Engineer: The target is the chorismate-binding protein from Candidatus Bathyarchaeota archaeon.

Target sequence: MVSCPNCKVKVNPLKEWTYGPKGRKGPTFQVYAFECPNCGLKFRNYLQAGQVKFTLALKEGRFRKVR

Starting minibinder: DELRELEEEAIFIIEYYLKRGDLSDFSRELRRLLRELRRAMRRSRRASVRIIREIIRLIRRLHPSESSMSAAVLVVYQPLMAFLRKYEAEKAAQ

Computed backbone of the complex, before any changes:
């Protein structure tokens, strides 16, 4: 659960997946995808080692970095 | 549009690792291909697919298999392959 970058309501992820090594150890990017139920903003958090490294939000048909 | 989202995601991930210096083995060529990709995305889907294939070929030239790829290279490679698989699946459904 995280705050929507636009309207600050708490949002649960719709989907999650990982980029990086499978079947062996190594750092990965964990991705969480959201759609805000209040304002409709689609956004994704990209994490390494439990820390959000950047957030992309869909604005006017394009993903833009918002953090 | 899922394909556009995958392209933009791939670009942001590549840029993240380029800024960290983790892709130094092919960073010069990769920066050139990213500029070409952004131009191609404004032209057509076919143009952007061609550039994404070139990026994949660049990675595969240095790392023929996923088992030889570092974590940083895999994190870049996997979104590119996700895009290509989605594109091929949509073409096959026509």
């Amino acid at each position: 659960m995280v705050s929507c970058p636009n309207c600050k309501v708490k949002v649960n992820p719709l989907k999650e997946w990982t980029y990086g090594p499978k079947g062996r150890k190594g750092p990965t990017f964990q991705v969480y995808a959201f759609e805000c139920p209040n304002c409709g903003l689609k956004f994704r958090n990209y994490l390494q080692a439990g820390q959000v490294k950047f957030t992309l939000a869909l604005k006017e048909g394009r993903f833009r970095k918002v953090r | 549009d899922e394909l556009r989202e995958l392209e933009e995601e791939a670009i942001f991930i590549i840029e993240y690792y380029l800024k960290r210096g983790d892709l130094s083995d092919f960073s010069r060529e990769l920066r050139r291909l990213l500029r070409e990709l952004r131009r191609a995305m404004r032209r057509s889907r076919r143009a952007s697919v061609r550039i994404i294939r070139e990026i994949i070929r660049l990675i595969r030239r240095l790392h023929p298999s996923e088992s030889s790829m570092s974590a940083a290279v895999l994190v870049v490679y996997q979104p590119l392959m996700a895009f290509l698989r989605k594109y091929e699946a949509e073409k096959a459904a026509q």

Analyst: Every structure and effect on binding here is a computed prediction, presumably a sensible guess but not a measurement.

Engineer: What does E5D in the binder's first helix do?

Analyst: It is predicted to diminish binding. E5 forms a salt bridge with target R44 and rests against target F63. Aspartate keeps the charge and the F63 contact but loses the bridge, probably because it is one carbon shorter. Binder E8 also loses its hydrogen bond to the target F63 backbone, and binder Y16 lets go of target Q48 and K53. The starting sequence remains our reference.

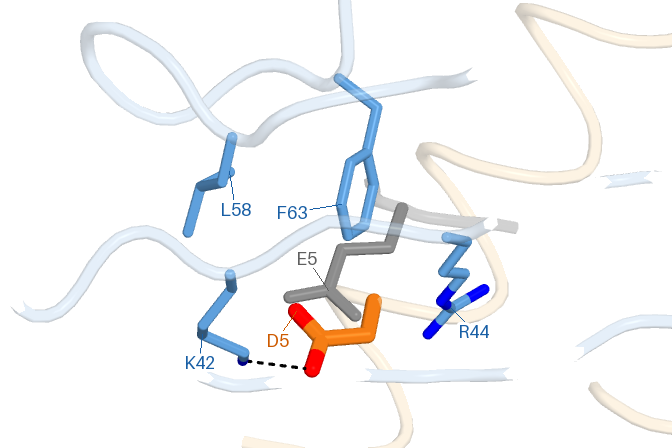
E5D is shown with the old side chain in gray, the new one in orange, and target K42, R44, L58 and F63 in blue. Here and below, any dashes link polar atoms that lie close in one sampled model; only those that persist from model to model count as bonds in the text.

Engineer: How about E9A+Y16H, on the same helix?

Analyst: That design is predicted to bind far more weakly. E9 hydrogen-bonds to target Y19 and Y46 and pairs with target R44, while Y16 lies against target F29, K53 and F54 and hydrogen-bonds to Q48. With both replaced, the binder has no reliable placement. Alanine cannot make those polar links and histidine offers a smaller ring, so either could be responsible.

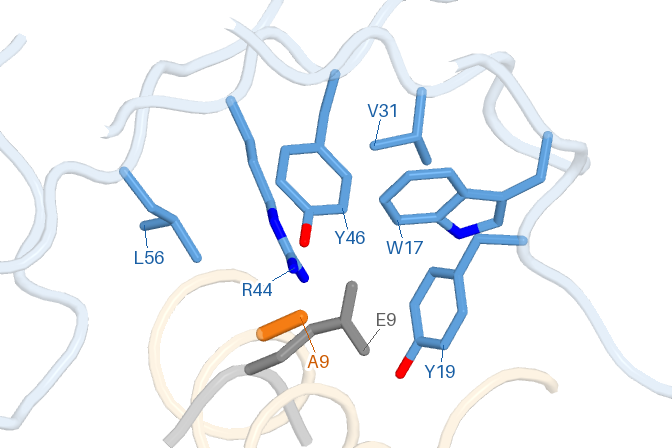
E9A is shown with target residues including Y19, R44 and Y46.

Engineer: And Y16W alone?

Analyst: Predicted binding is essentially unchanged, so the reference stays. Tryptophan covers target F29, K53 and F54 as tyrosine does, though the hydrogen bond to target Q48 goes and binder E8 slips off target F63. This suggests that aromatic surface matters more here than the hydroxyl.

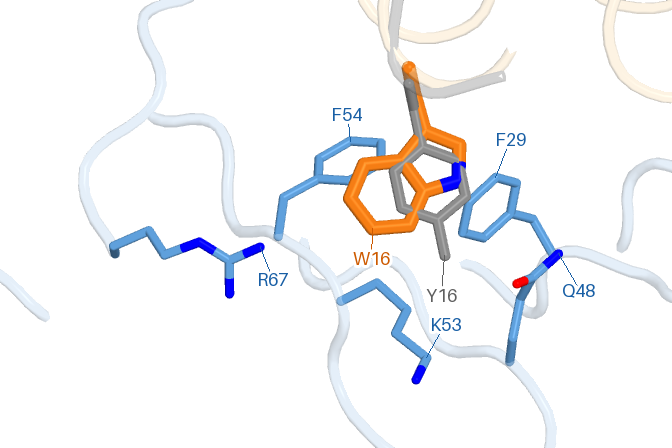
Y16W appears beside target F29, Q48, K53 and F54.

Engineer: What happens with F12M+A71S?

Analyst: The pair is predicted to diminish binding sharply. In the reference, F12 on helix 1 touches target L56 and K65, and A71 on helix 4 sits against the target's loop prolines P21 and P27. The new design finds no convincing fit. Losing a flat ring could hurt, as could putting a hydroxyl against nonpolar prolines, and the two effects cannot be separated.

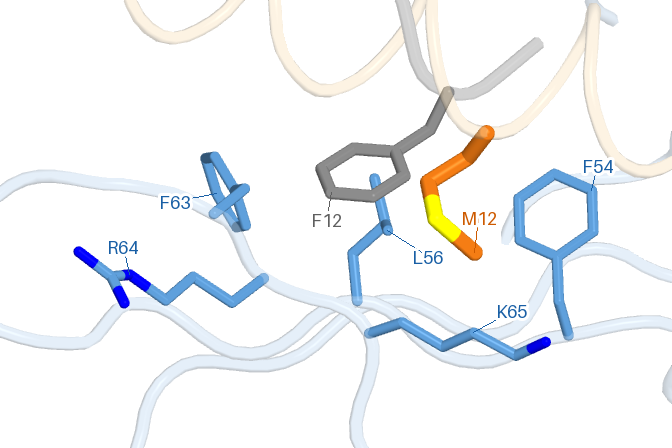
F12M is drawn with target F54, L56, F63, R64 and K65.

Engineer: What does Y16R give?

Analyst: It is predicted to bind much more weakly, with no dependable bound arrangement. Tyrosine and tryptophan both offer a ring to target F29 and F54. Arginine instead would bring a positive charge to that nonpolar patch, next to target K53, which plausibly explains the difference.

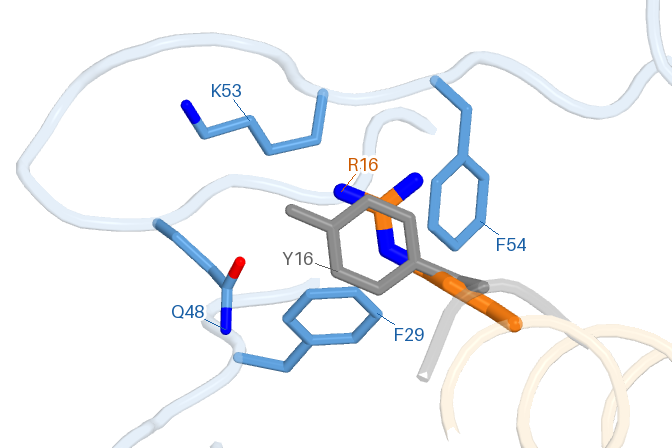
Y16R is shown near target F29, Q48, K53 and F54.

Engineer: How does L74H+Q78L on helix 4 fare?

Analyst: This design is predicted to bind far more weakly too. L74 lies on target G20 and P21, while Q78 contacts target Y19 and G20 and hydrogen-bonds to the G20 backbone. The new contacts are too uncertain to read. Leucine cannot supply that hydrogen bond, and histidine makes position 74 more polar, but neither can be singled out.

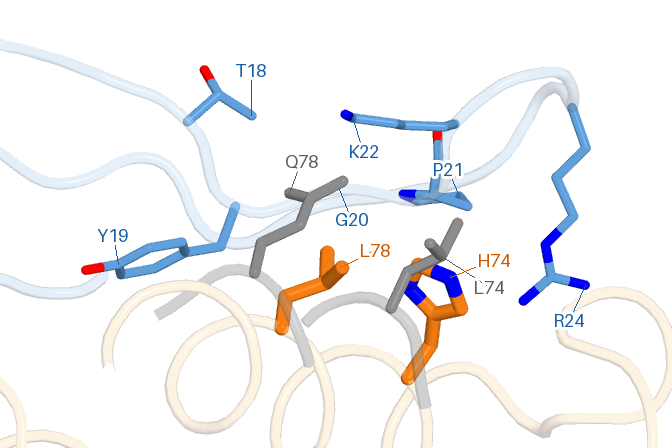
L74H and Q78L appear with target residues including Y19, G20 and P21.

Engineer: And E9K+Q78H?

Analyst: Together they are predicted to diminish binding greatly, leaving the binder without a clear position on the target. Lysine would put a positive charge where E9 pairs with target R44, so repulsion is a reasonable suspect. However, Q78, the partner of the target G20 backbone, changes at the same time and may contribute.

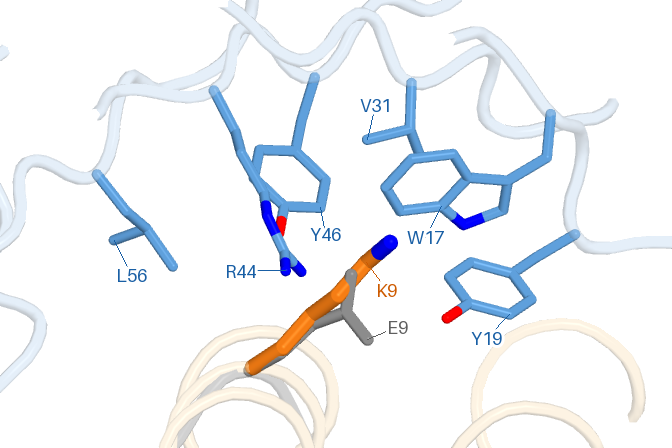
E9K, laid onto the earlier design's pose, is shown with target Y19, R44 and Y46.

Engineer: What about V75I, in helix 4?

Analyst: It is predicted to boost binding. Valine touches target Y19 and F29, and isoleucine keeps both while also reaching target T28. Its extra carbon seems to fill spare room while preserving valine's branching near the backbone. This design becomes the reference.

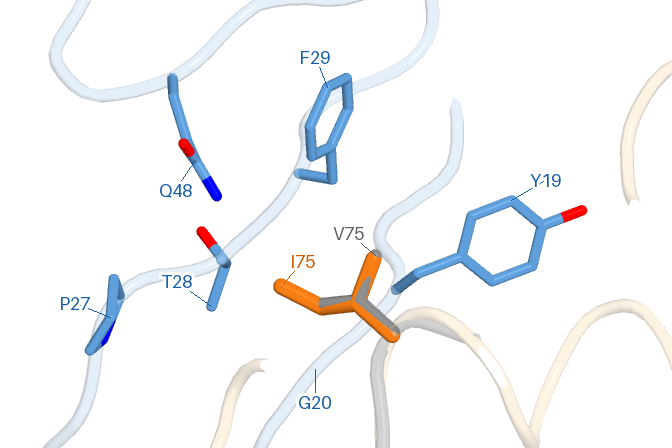
V75I is drawn among target residues including Y19, T28 and F29.

Engineer: From there, what does I75K do?

Analyst: The design is predicted to bind much more weakly. Isoleucine's fit against target Y19, T28 and F29 gives way to an uncertain complex. Burying lysine's charge against those rings would mean stripping away its water with no acidic partner to compensate, which is probably too costly. I75 stays.

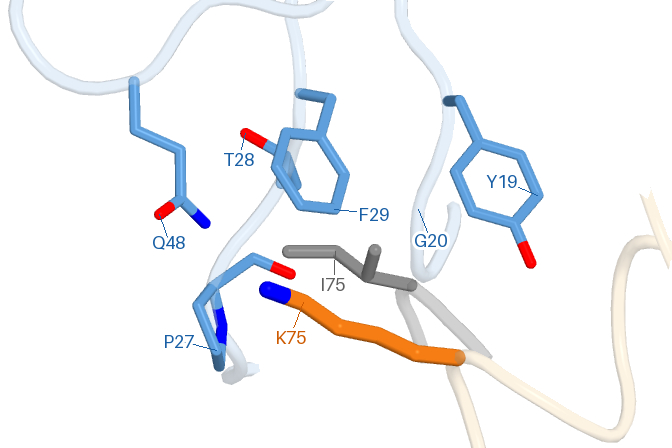
I75K appears with target residues including Y19, T28 and F29.

Engineer: How does Y16W+M41R compare with the reference?

Analyst: It is predicted to bind more tightly, and both substitutions carry forward. In the V75I design, Y16 contacts target F29, K53 and F54, and tryptophan adds target Q48. M41 on helix 2 has no consistent target contact, whereas arginine comes near target R62, a meeting of like charges that does not explain a gain. Y16W alone is neutral in the starting sequence, but the background now differs, so neither substitution can take the credit.

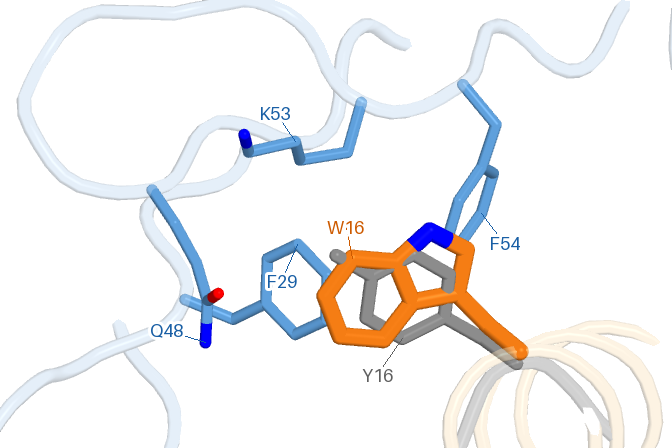
Y16W is shown against target F29, Q48, K53 and F54.

Engineer: What is the effect of F12Y?

Analyst: It is predicted to diminish binding severely. F12 now nestles against target L56, F63 and R64, and with tyrosine no trustworthy complex emerges. The only addition is a hydroxyl, so the site may lack either the room or a hydrogen-bond partner for it.

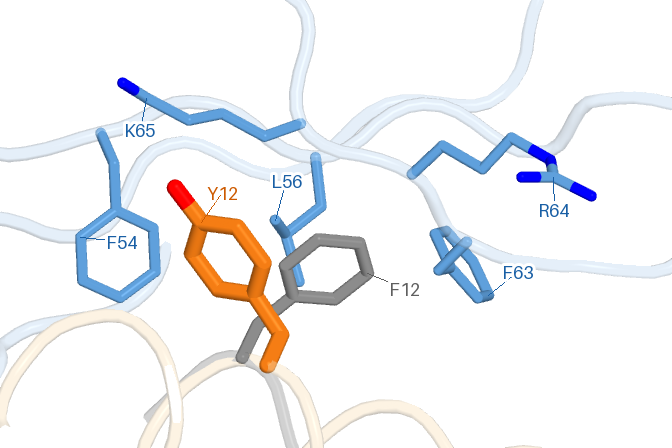
F12Y is drawn beside target F54, L56, F63, R64 and K65.

Engineer: And I75M?

Analyst: With methionine, the binder is predicted to bind far more weakly. I75 contacts target Y19, G20, T28 and F29 in this reference, while the new design's placement is unresolved. Methionine is nonpolar too, but longer and more flexible, which suggests that the site favors the compact, branched shape of valine and isoleucine.

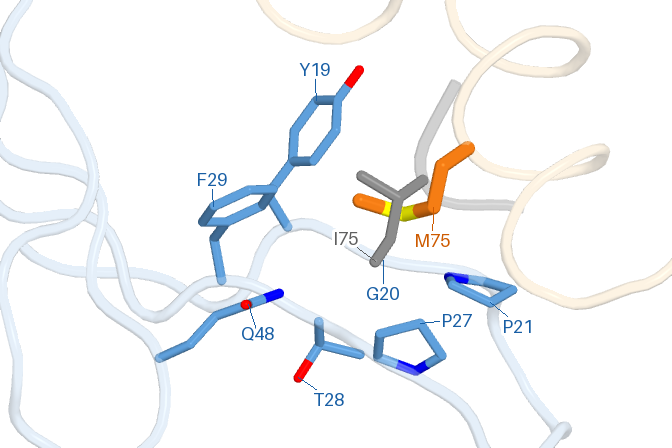
I75M appears among target residues including Y19, G20, T28 and F29.

Engineer: What about R20D, in the binder loop after helix 1?

Analyst: That substitution is predicted to boost binding, and it joins the reference. Neither residue keeps up any contact with the target. Elsewhere, binder W16 loses target K53, and binder Y17 loses its contact with target F29 and its hydrogen bond to Q48, so the contacts do not account for the gain. One possibility is that a more negative binder suits this lysine- and arginine-rich target.

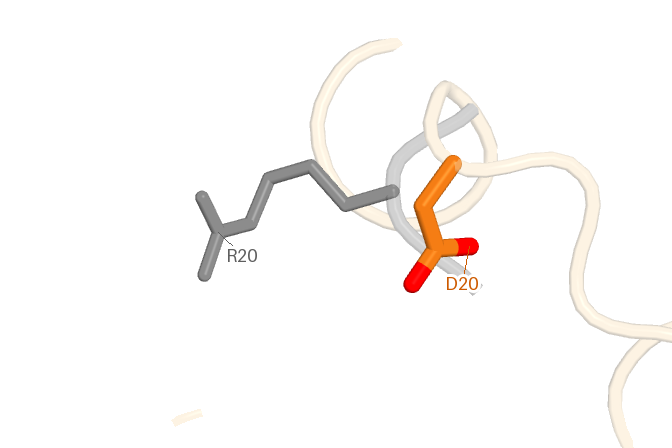
R20D is shown with no target residue close enough to be drawn.

Engineer: With D20 in place, how does F12Y fare?

Analyst: Again the design is predicted to bind much more weakly. Here F12 is surrounded by target F54, L56, F63, R64 and K65, and the tyrosine version has no well-defined binding position. The same result in two backgrounds strengthens the inference that the hydroxyl is unwelcome.

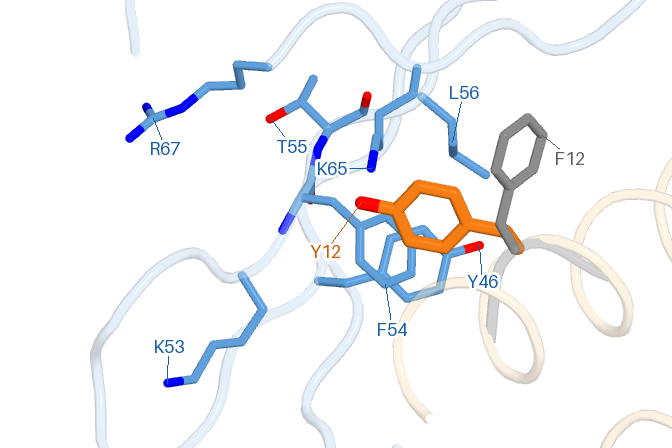
F12Y, laid onto the earlier design's pose, appears with target residues including F54, L56 and K65.

Engineer: What does M69G do, in the loop before helix 4?

Analyst: It is predicted to diminish binding greatly, and the binder can no longer be placed with confidence. M69 hydrogen-bonds to target R24 through its backbone, which glycine could also do in principle. Glycine may instead make the loop too flexible, or remove side-chain support that holds it in shape.

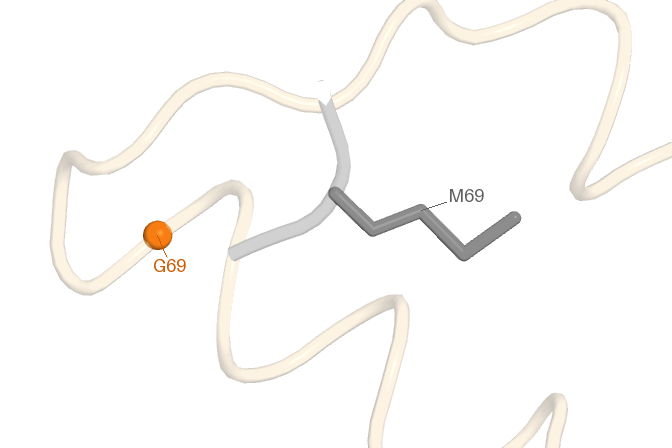
M69G is laid onto the earlier design's pose, with no target residue near enough to draw.

Engineer: How about R41F on helix 2?

Analyst: This design is predicted to bind far more weakly, with no settled arrangement on the target. It removes a positive charge near target R62, so the contacts offer no explanation. Both methionine and arginine allow a modelled complex, and perhaps their flexible chains fit where a rigid ring does not.

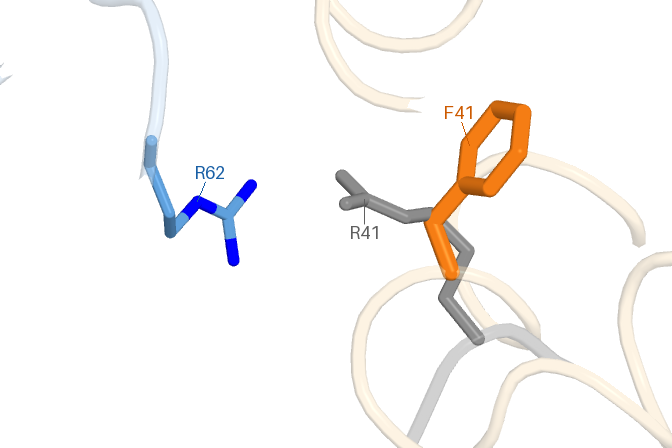
R41F is shown with target R62.

Engineer: And Q78H by itself?

Analyst: It is predicted to diminish binding substantially. Yet histidine, like glutamine, touches target Y19 and G20 and hydrogen-bonds to the G20 backbone. The contacts leave the loss unexplained, though the ring may make the same links with poorer geometry. It also means that the E9K+Q78H result cannot be pinned on lysine alone.

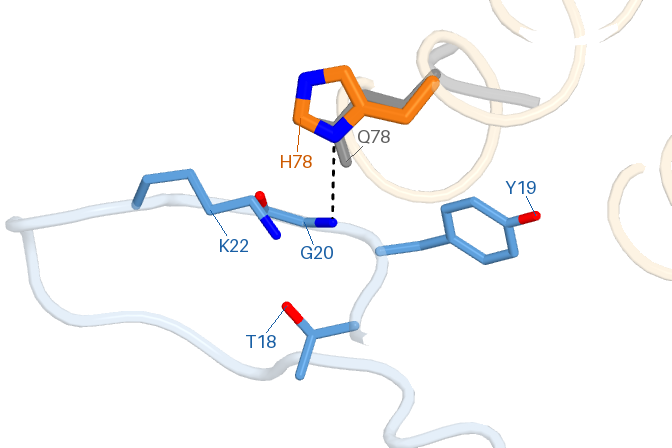
Q78H is drawn beside target T18, Y19, G20 and K22.

Engineer: Which design comes out best overall?

Analyst: The one carrying Y16W+R20D+M41R+V75I. It is predicted to bind far more tightly than the start, and its interface is modelled with confidence.

Its sequence is: DELRELEEEAIFIIEWYLKDGDLSDFSRELRRLLRELRRARRRSRRASVRIIREIIRLIRRLHPSESSMSAAVLIVYQPLMAFLRKYEAEKAAQ

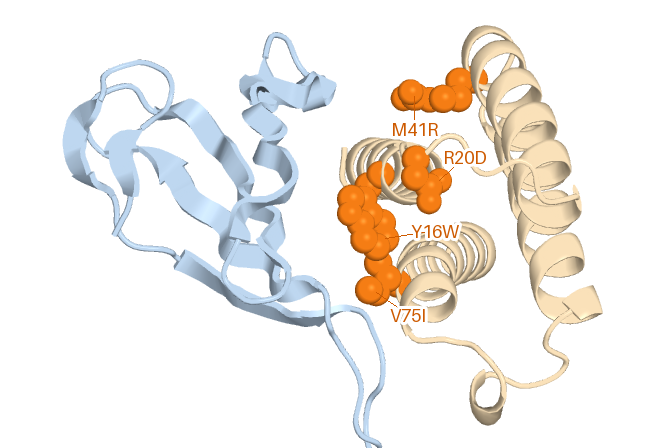
The whole final complex is shown with the target in pale blue, the binder in pale orange, and side chains that differ from the start as orange spheres.

Engineer: So what does this target want from a binder?

Analyst: The predictions favor an interface carried by helices 1 and 4. On helix 1, glutamates at 5 and 9 pair with target R44, and one at 8 pairs with target R62. Reach appears to matter at 5, where aspartate falls short. Position 12 favors phenylalanine against target F54, L56 and F63, and position 16 favors a large aromatic, tyrosine or tryptophan, over target F29 and F54.

On helix 4, the predictions favor a branched nonpolar residue at 75, with isoleucine the best of those tried, against target Y19, T28 and F29, and glutamine at 78 for the target G20 backbone. Binder A71 and L74 cover the target loop around P21, though neither is varied alone. Binder I13 and P79 touch target Y19, and the backbones of binder E66 and M69 hold target R24. Away from the interface, aspartate is favored over arginine at 20.

The predictions argue against a positive charge at 16 or 75, a hydroxyl on the ring at 12, methionine at 75, histidine at 78, glycine at 69 and phenylalanine at 41.